# Reshaping a nanobody against Treponema RsfS

RsfS is a bacterial ribosomal silencing factor, and the version targeted here comes from Treponema. The site combines an exposed loop, a neighboring sheet and helix, and the protein's N-terminal stretch.

Target sequence: MIENFDFYTPALELGKLLRDFKGENVVVLDLRDKNIWTDFFVVCTVTSAAHSAGLEKRVYEFLPEHNLEEYHTKRKSPDGDEWRLIDLGGIVVHLMSETARNFYSLEKIWFDSKNILED

Starting nanobody: QVQLAESGGGLVQAGGSLRLSCAASGRSFSDYAMGWFRQAPGKERDFVAGIRAKGGRTYYADSVKGRFTITRDNYKNTLYLQMDSLKPEDTAVYYCKGERLDMDTLQLIDVWGQGTLVTVSS

Folding the sequences together gives this model.
């Protein structure tokens, strides 16, 4: 891996940010050796649509401070209010209700991935 | 979904150059992250180089850094690998791979080409 932009530090800081603003079960999955599509998933459980919208706003405020930009995807809300996705290229943020998180089971799908966010 | 076909392999002397192409047919090539992998005789398939679907970011295995260049042309639906300063250790079957995330299942969809042989003689 030779590329000039390191997504590791901002992925960790996003995980801490979401945890600080009461996101539940926040994980940062290291995908760098598992695929060529992205480097990290930052996954967070939200308790309501309002909570999800509030966390999404915090993520958007984070971006310019860390020289990140959102890549617009065809599907920003894959499951309505139950799951929101913010694609930052090397980081993909998932804001999911507990129901959606259990149903889609991101951690089980990516079972070889290390969670790099410390408790 | 896309289908992939590699070309441009062959025999080349050490220090020489080759350019591999990977032609994609089907839909949505621009949604795929693309990469090159290689498999030497008796070894596992190893990552060589990758290029993101968005932002054009490129990634290289340490063994090819500075010698190989990955590029893509979304208009021609073609992925390229420029290989310079070739070494006998680069001898392998080179495979083109496409990856995209299926947002309905959250699983990666992988597409592979059939491979093209590169032989680097001393």

Numbering is sequential along each chain, without an antibody scheme. All structures and binding outcomes here are computed, not measured.

Initially, the binder's A33, F47, R52 and E99 surround the target's I36 and W37. CDR2 reaches the target's F5, F7 and Y71, while CDR3 lies across its W83 and L85. Each mutant builds on the best design so far and is compared with it.

## CDR2 and CDR3 on either side of the target loop

Given R57->M + T58->R + L106->Y, the binder is predicted to bind worse. Originally, its R57 rests on the target's F5 and F7, T58 grazes E3, and L106 meets W83, Y104 and L106. The mutant cannot be placed reliably, leaving the cause open.

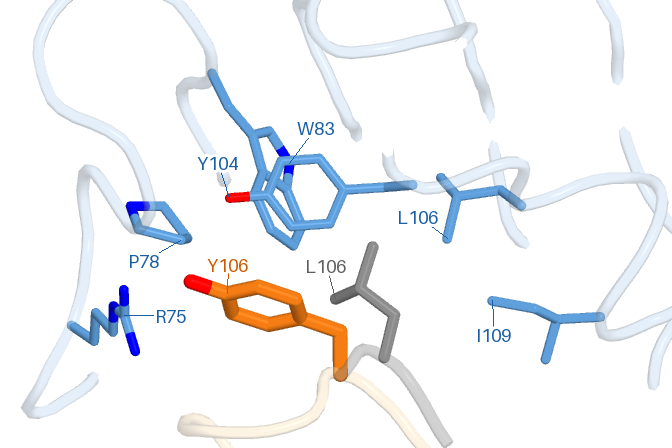
L106->Y near the target's W83, Y104 and L106, overlaid on the earlier pose, with the old side chain gray, the new one orange and target residues blue. Each close-up shows one of several predicted models, with close polar atoms joined by dashes; a bond that most other predictions lack is treated as absent in the text.

With L101->F + M103->Y, the predicted hold is far tighter. The binder's F101 keeps the target's W37 and trades F41 for I109 and W110. Y103 extends methionine's contact with the target's L85 to W37, W83 and H94. Broad rings probably cover this aromatic surface better than aliphatic chains do. Both swaps carry forward.

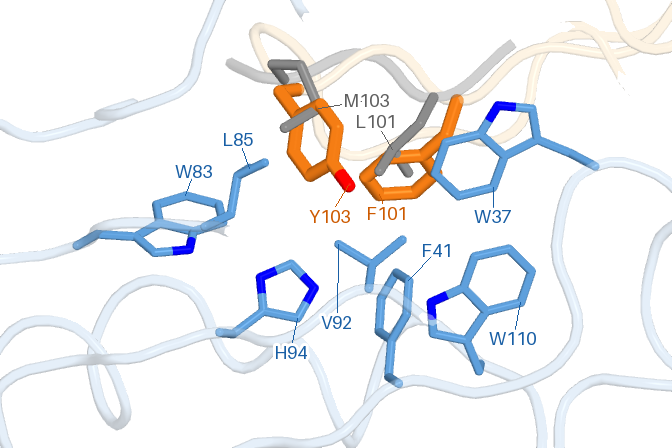
M103->Y and L101->F among the target's W37, W83, L85, H94 and W110.

R52->Y + Y59->G + F101->Y loses to the best design so far by a wide predicted margin. No dependable pose emerges. Tyrosine cannot reproduce R52's salt bridge to the target's D39, a plausible cost, but the mutant also alters the binder's F101 ring and strips Y59, which brushed the target's I2 and E3.

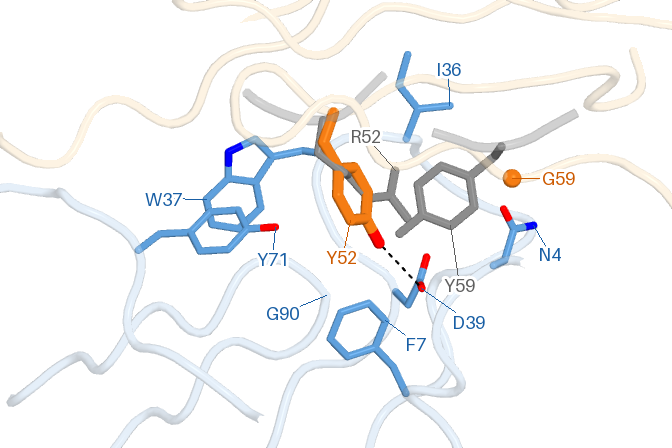
R52->Y and Y59->G near the target's N4, I36, W37 and D39.

The A33->P + T58->I + Y103->F variant is expected to engage far more weakly. Its placement is uncertain. The binder's T58 had no lasting contact, but proline constrains the backbone where A33 met the target's I36 and W37, and phenylalanine removes a hydroxyl near its H94.

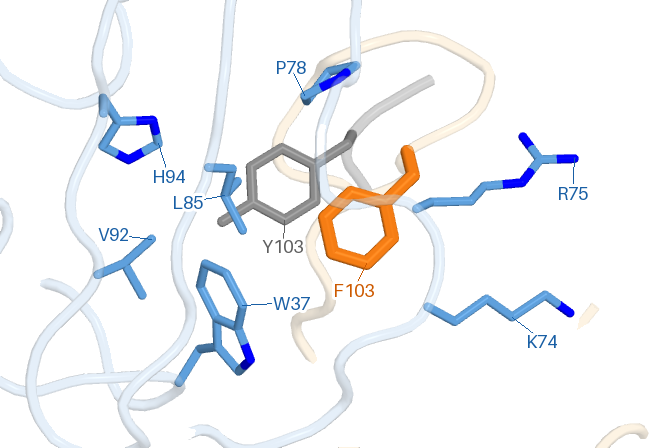
Y103->F beside the target's W37, L85 and H94.

## CDR1 and the surrounding contacts

Give the binder A33->M + D104->Y and it is predicted to bind far worse. The binder's D104 can no longer form its salt bridge to the target's R75, and methionine may crowd I36 and W37. Without a trustworthy pose, neither explanation can be checked.

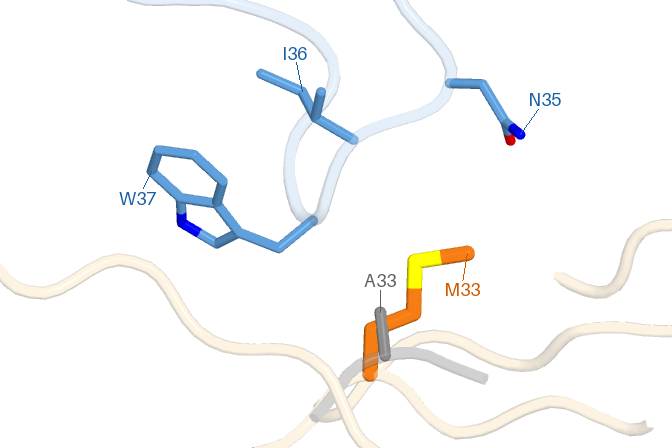
A33->M beside the target's N35, I36 and W37.

For A33->P + F101->Y, the computed grip is far looser. Again the pose is unresolved. A hydroxyl might sit poorly where the binder's F101 meets the target's W37, I109 and W110, though the proline could equally be responsible.

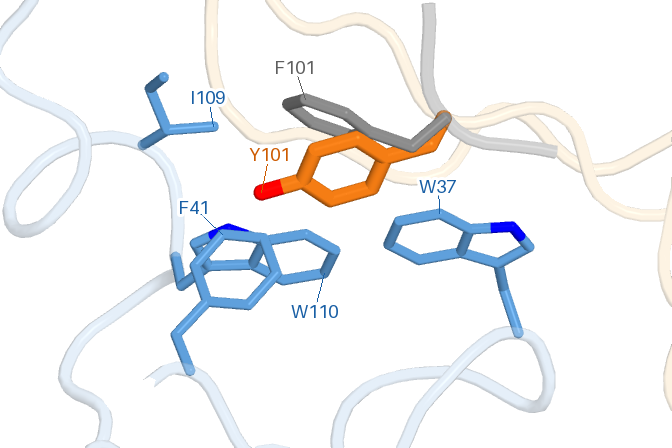
F101->Y near the target's W37, I109 and W110, overlaid on the earlier pose.

R57->K + L106->I has the predicted advantage over the best design so far. Arginine at 57 was touching the target's F7. Lysine keeps that contact and adds a hydrogen bond to F5's backbone and a salt bridge to D39, which may explain the gain. The binder's I106 retains the target's W83 and Y104 while exchanging I109 for L106. Both swaps are kept.

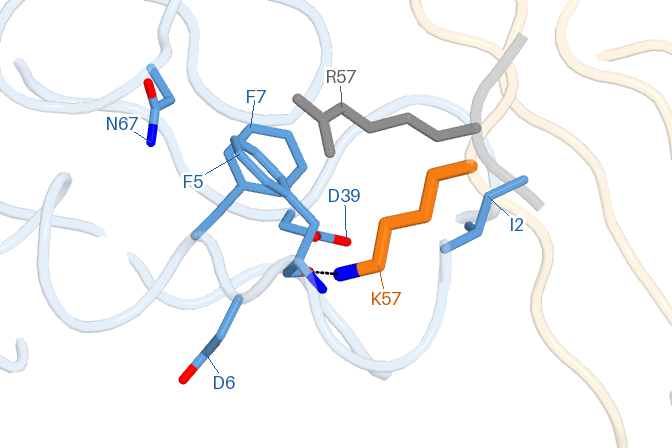
R57->K beside the target's F5, F7 and D39.

The A33->L + G35->A + T58->F variant is modelled as binding far more weakly. It finds no convincing pose. The binder's A33 lay against the target's I36 and G35 just reached it, so extra bulk may obstruct that loop. T58 had no steady partner.

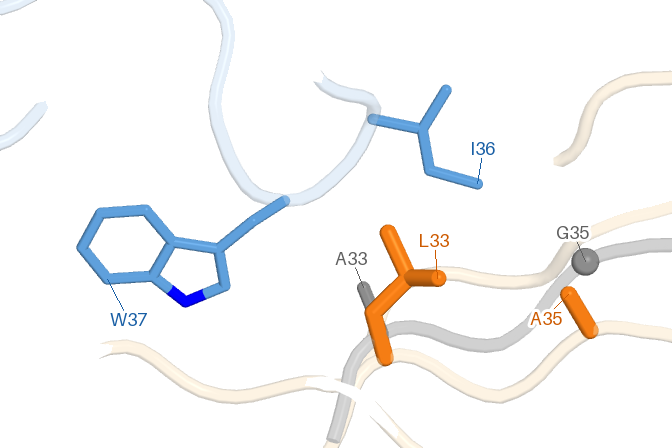
A33->L and G35->A next to the target's I36 and W37.

## The target's N-terminus and sheet

If the binder receives K54->V + K57->F + D104->S, it is predicted to bind better. Its V54 rests on the target's Y71 and H72, giving up lysine's hydrogen bond to H72's backbone and salt bridge to D87. F57 abandons lysine's polar contacts and nestles among the target's I2, F5, F7 and Y71. S104 loses the bridge to the target's R75 and only skims P78.

Nearby, the binder's G56 gains a backbone hydrogen bond with the target's I2, T58 reaches M1, and framework F37 meets I36. Nonpolar packing and backbone pairing seem to outweigh the lost salt bridges. All three swaps stay.

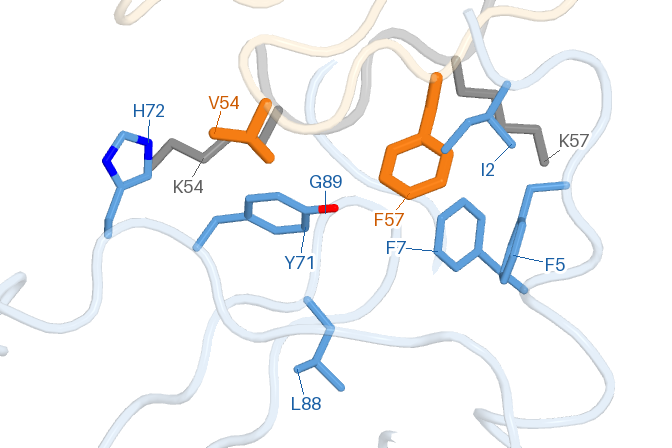
K57->F and K54->V among the target's I2, F5, F7, Y71 and H72.

F57->R + Y103->A + I106->L makes the predicted hold far looser. No reliable pose remains. The binder's 57 and 106 revert to their starting residues, and alanine is too short to replace Y103 across the target's W83, L85 and H94.

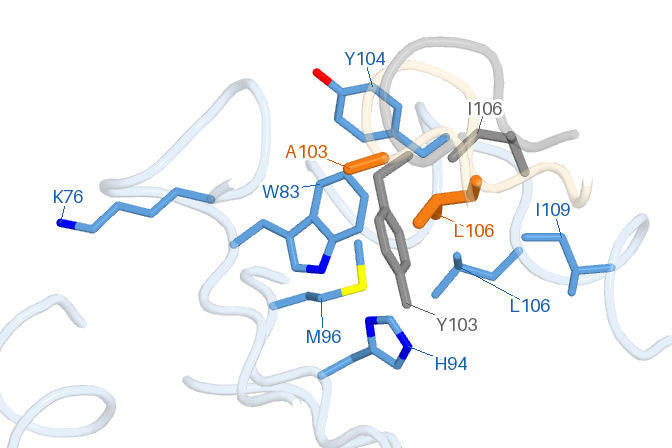
I106->L and Y103->A near the target's W83, H94 and L106.

Against the best design so far, F57->R + F101->L + Y103->A is at a large computed disadvantage. Its placement is also unclear. The binder gives up rings facing the target's F7, W110 and W83 respectively, so the loss may be spread across the interface.

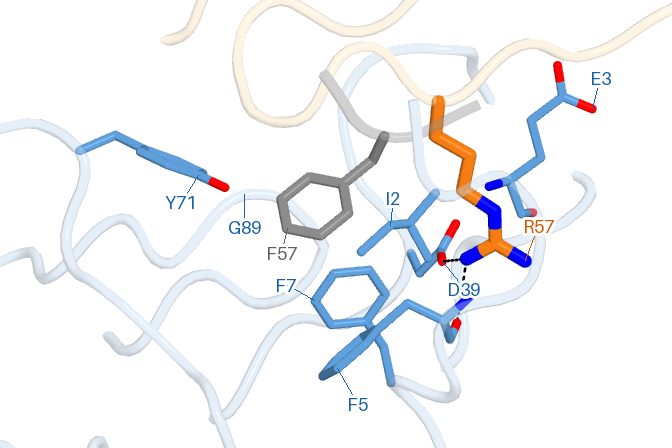
F57->R near the target's I2, F5, F7 and Y71.

The E99->R + Y103->F variant is predicted to engage far less strongly. The binder's E99 had touched the target's N35 and hydrogen-bonded to the backbone of I36 and W37. Arginine's longer, positive side chain may disrupt this, but the pose is uncertain and Y103 loses its hydroxyl too.

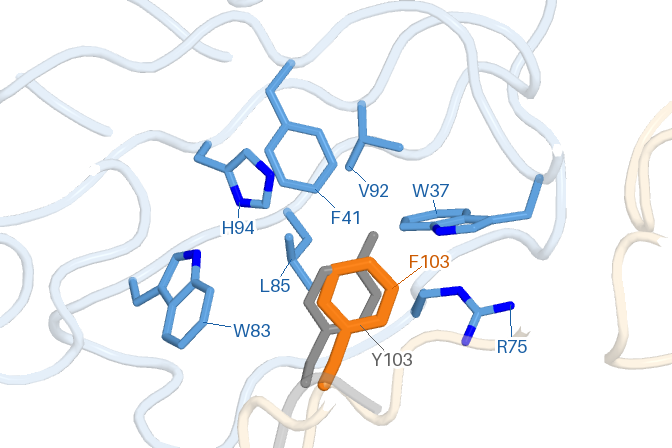
Y103->F near the target's W83, L85 and H94.

## The edges and center of the site

Given F57->Q + Y59->H + I106->V, the binder is expected to bind worse. Of phenylalanine's partners, Q57 keeps only the target's F7. H59 loses tyrosine's hydrogen bond to the target's I36 backbone, and V106 leaves W83 for Y104 and I109 while retaining L106. The binder's G56 also stops pairing with the target's I2, suggesting a poorer fit at the N-terminus.

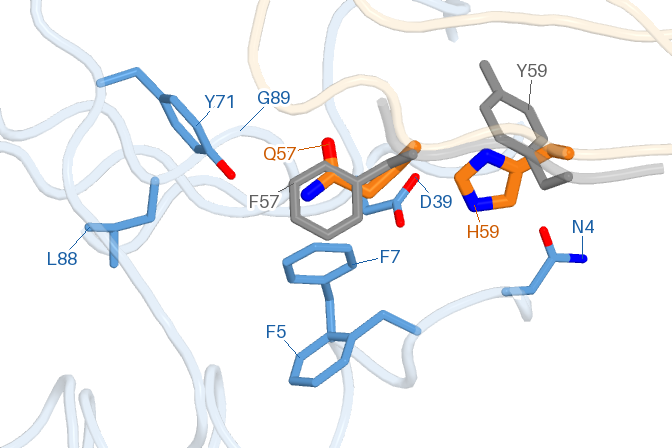
F57->Q and Y59->H near the target's N4, F7, D39 and Y71.

With G55->A + L108->F, the expected grip is looser. The binder's A55 now rests on the target's Y71, which glycine only grazed. F108 keeps the target's N35 but trades W110 for W37, and the binder's F101 also loses W110, along with L106. The larger ring may be displacing its neighbor.

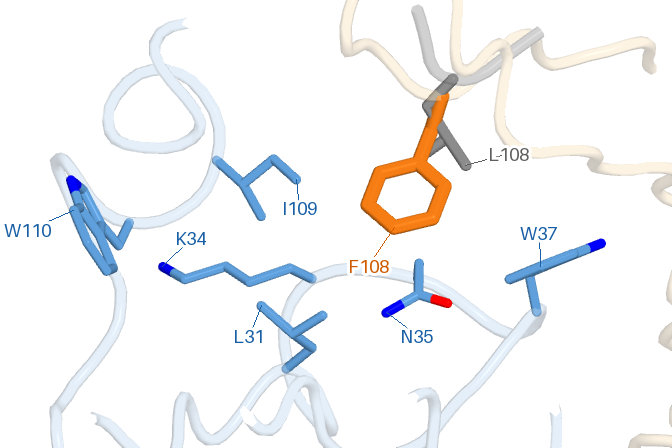
L108->F among the target's N35, W37 and W110.

A33->V + G55->E + Y103->F falls far behind the best design so far in predicted binding. The binder's V33 still touches the target's I36 and W37, E55 meets Y71, and F103 keeps tyrosine's partners while adding W37 and R75. The binder's R52 and V54 lose some packing, but the contacts hardly explain so large a drop.

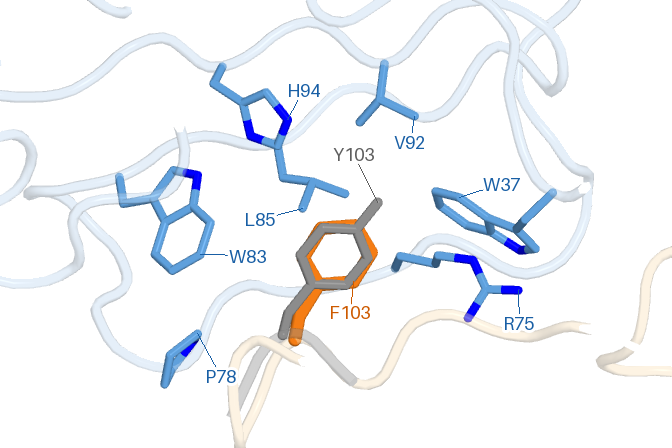
Y103->F among the target's W37, R75, W83, L85 and H94.

The R52->K + L108->V variant is computed to engage less strongly. The binder's K52 preserves arginine's contacts, including the bridge to the target's D39. The shorter V108 keeps the target's W110 but loses N35, which may be the cost, although lysine could also fit less well.

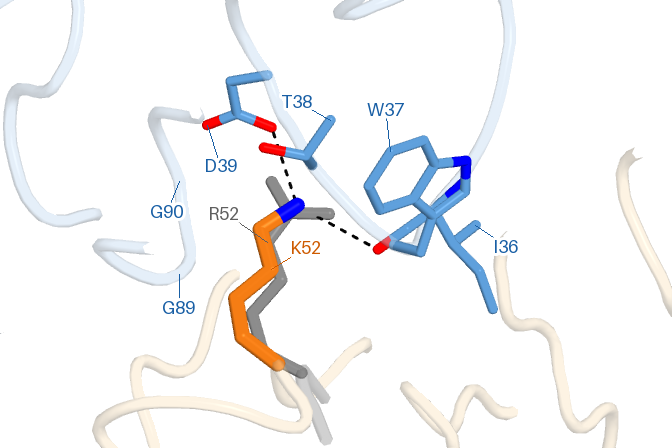
R52->K beside the target's I36, W37, T38 and D39.

Give the binder D31->E + A33->R + R100->T and it is predicted to bind far worse. Its E31 gains a salt bridge to the target's R75 and R33 hydrogen-bonds to I36's backbone, while T100 scarcely reaches W37, where arginine had rested. The pose shifts, and the binder's F37 and R52 lose their contacts with the target's I36. Bulk at 33 may be unseating the loop.

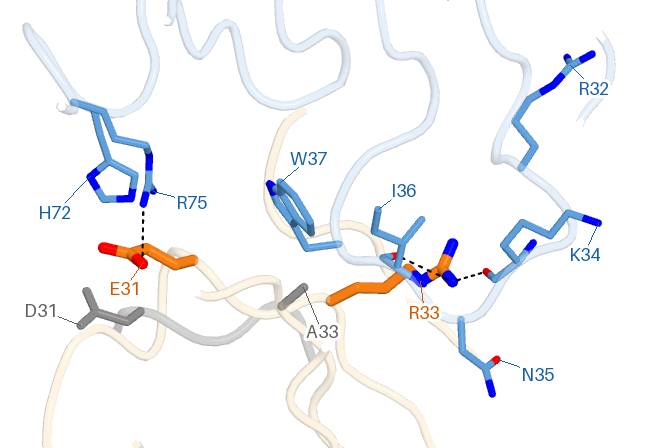
A33->R and D31->E near the target's I36, W37, H72 and R75.

## What RsfS wants from a binder

The best design overall carries K54->V + R57->F + L101->F + M103->Y + D104->S + L106->I. It has a confidently modelled interface and is predicted to bind far better than the start.

Final nanobody: QVQLAESGGGLVQAGGSLRLSCAASGRSFSDYAMGWFRQAPGKERDFVAGIRAVGGFTYYADSVKGRFTITRDNYKNTLYLQMDSLKPEDTAVYYCKGERFDYSTIQLIDVWGQGTLVTVSS

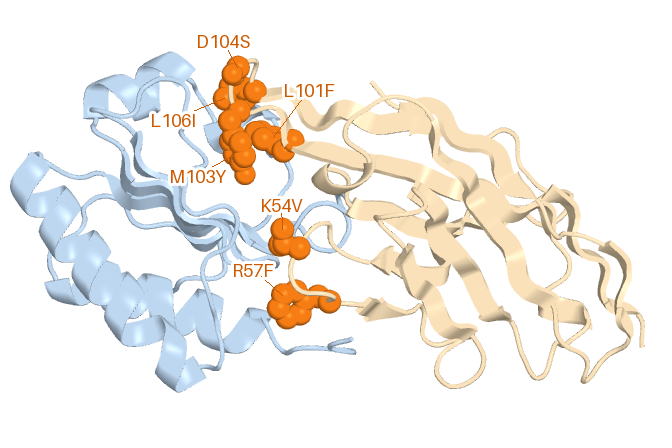
The whole final complex, with the target pale blue, the binder pale orange and changed side chains as orange spheres.

Every swap was tested alongside others, so individual preferences are inferences. The predictions favor a close fit around the target's I36 and W37: a small alanine at binder position 33, E99 and Y59 bonding to the loop's backbone, and R52 reaching the target's D39.

On one side, they favor binder rings, with F101 against the target's W37 and W110 and Y103 across W83, L85 and H94, supported by aliphatic I106 and L108. On the other, they favor nonpolar V54 and F57 against the target's Y71 and N-terminus, with the binder's G56 and T58 pairing backbone to backbone.

The predictions argue against enlarging the binder's A33, replacing F101 or Y103, or changing the size of L108. They also discourage chasing salt bridges at the rim, since those to the target's R75 and D87 are given up in a design predicted to bind better.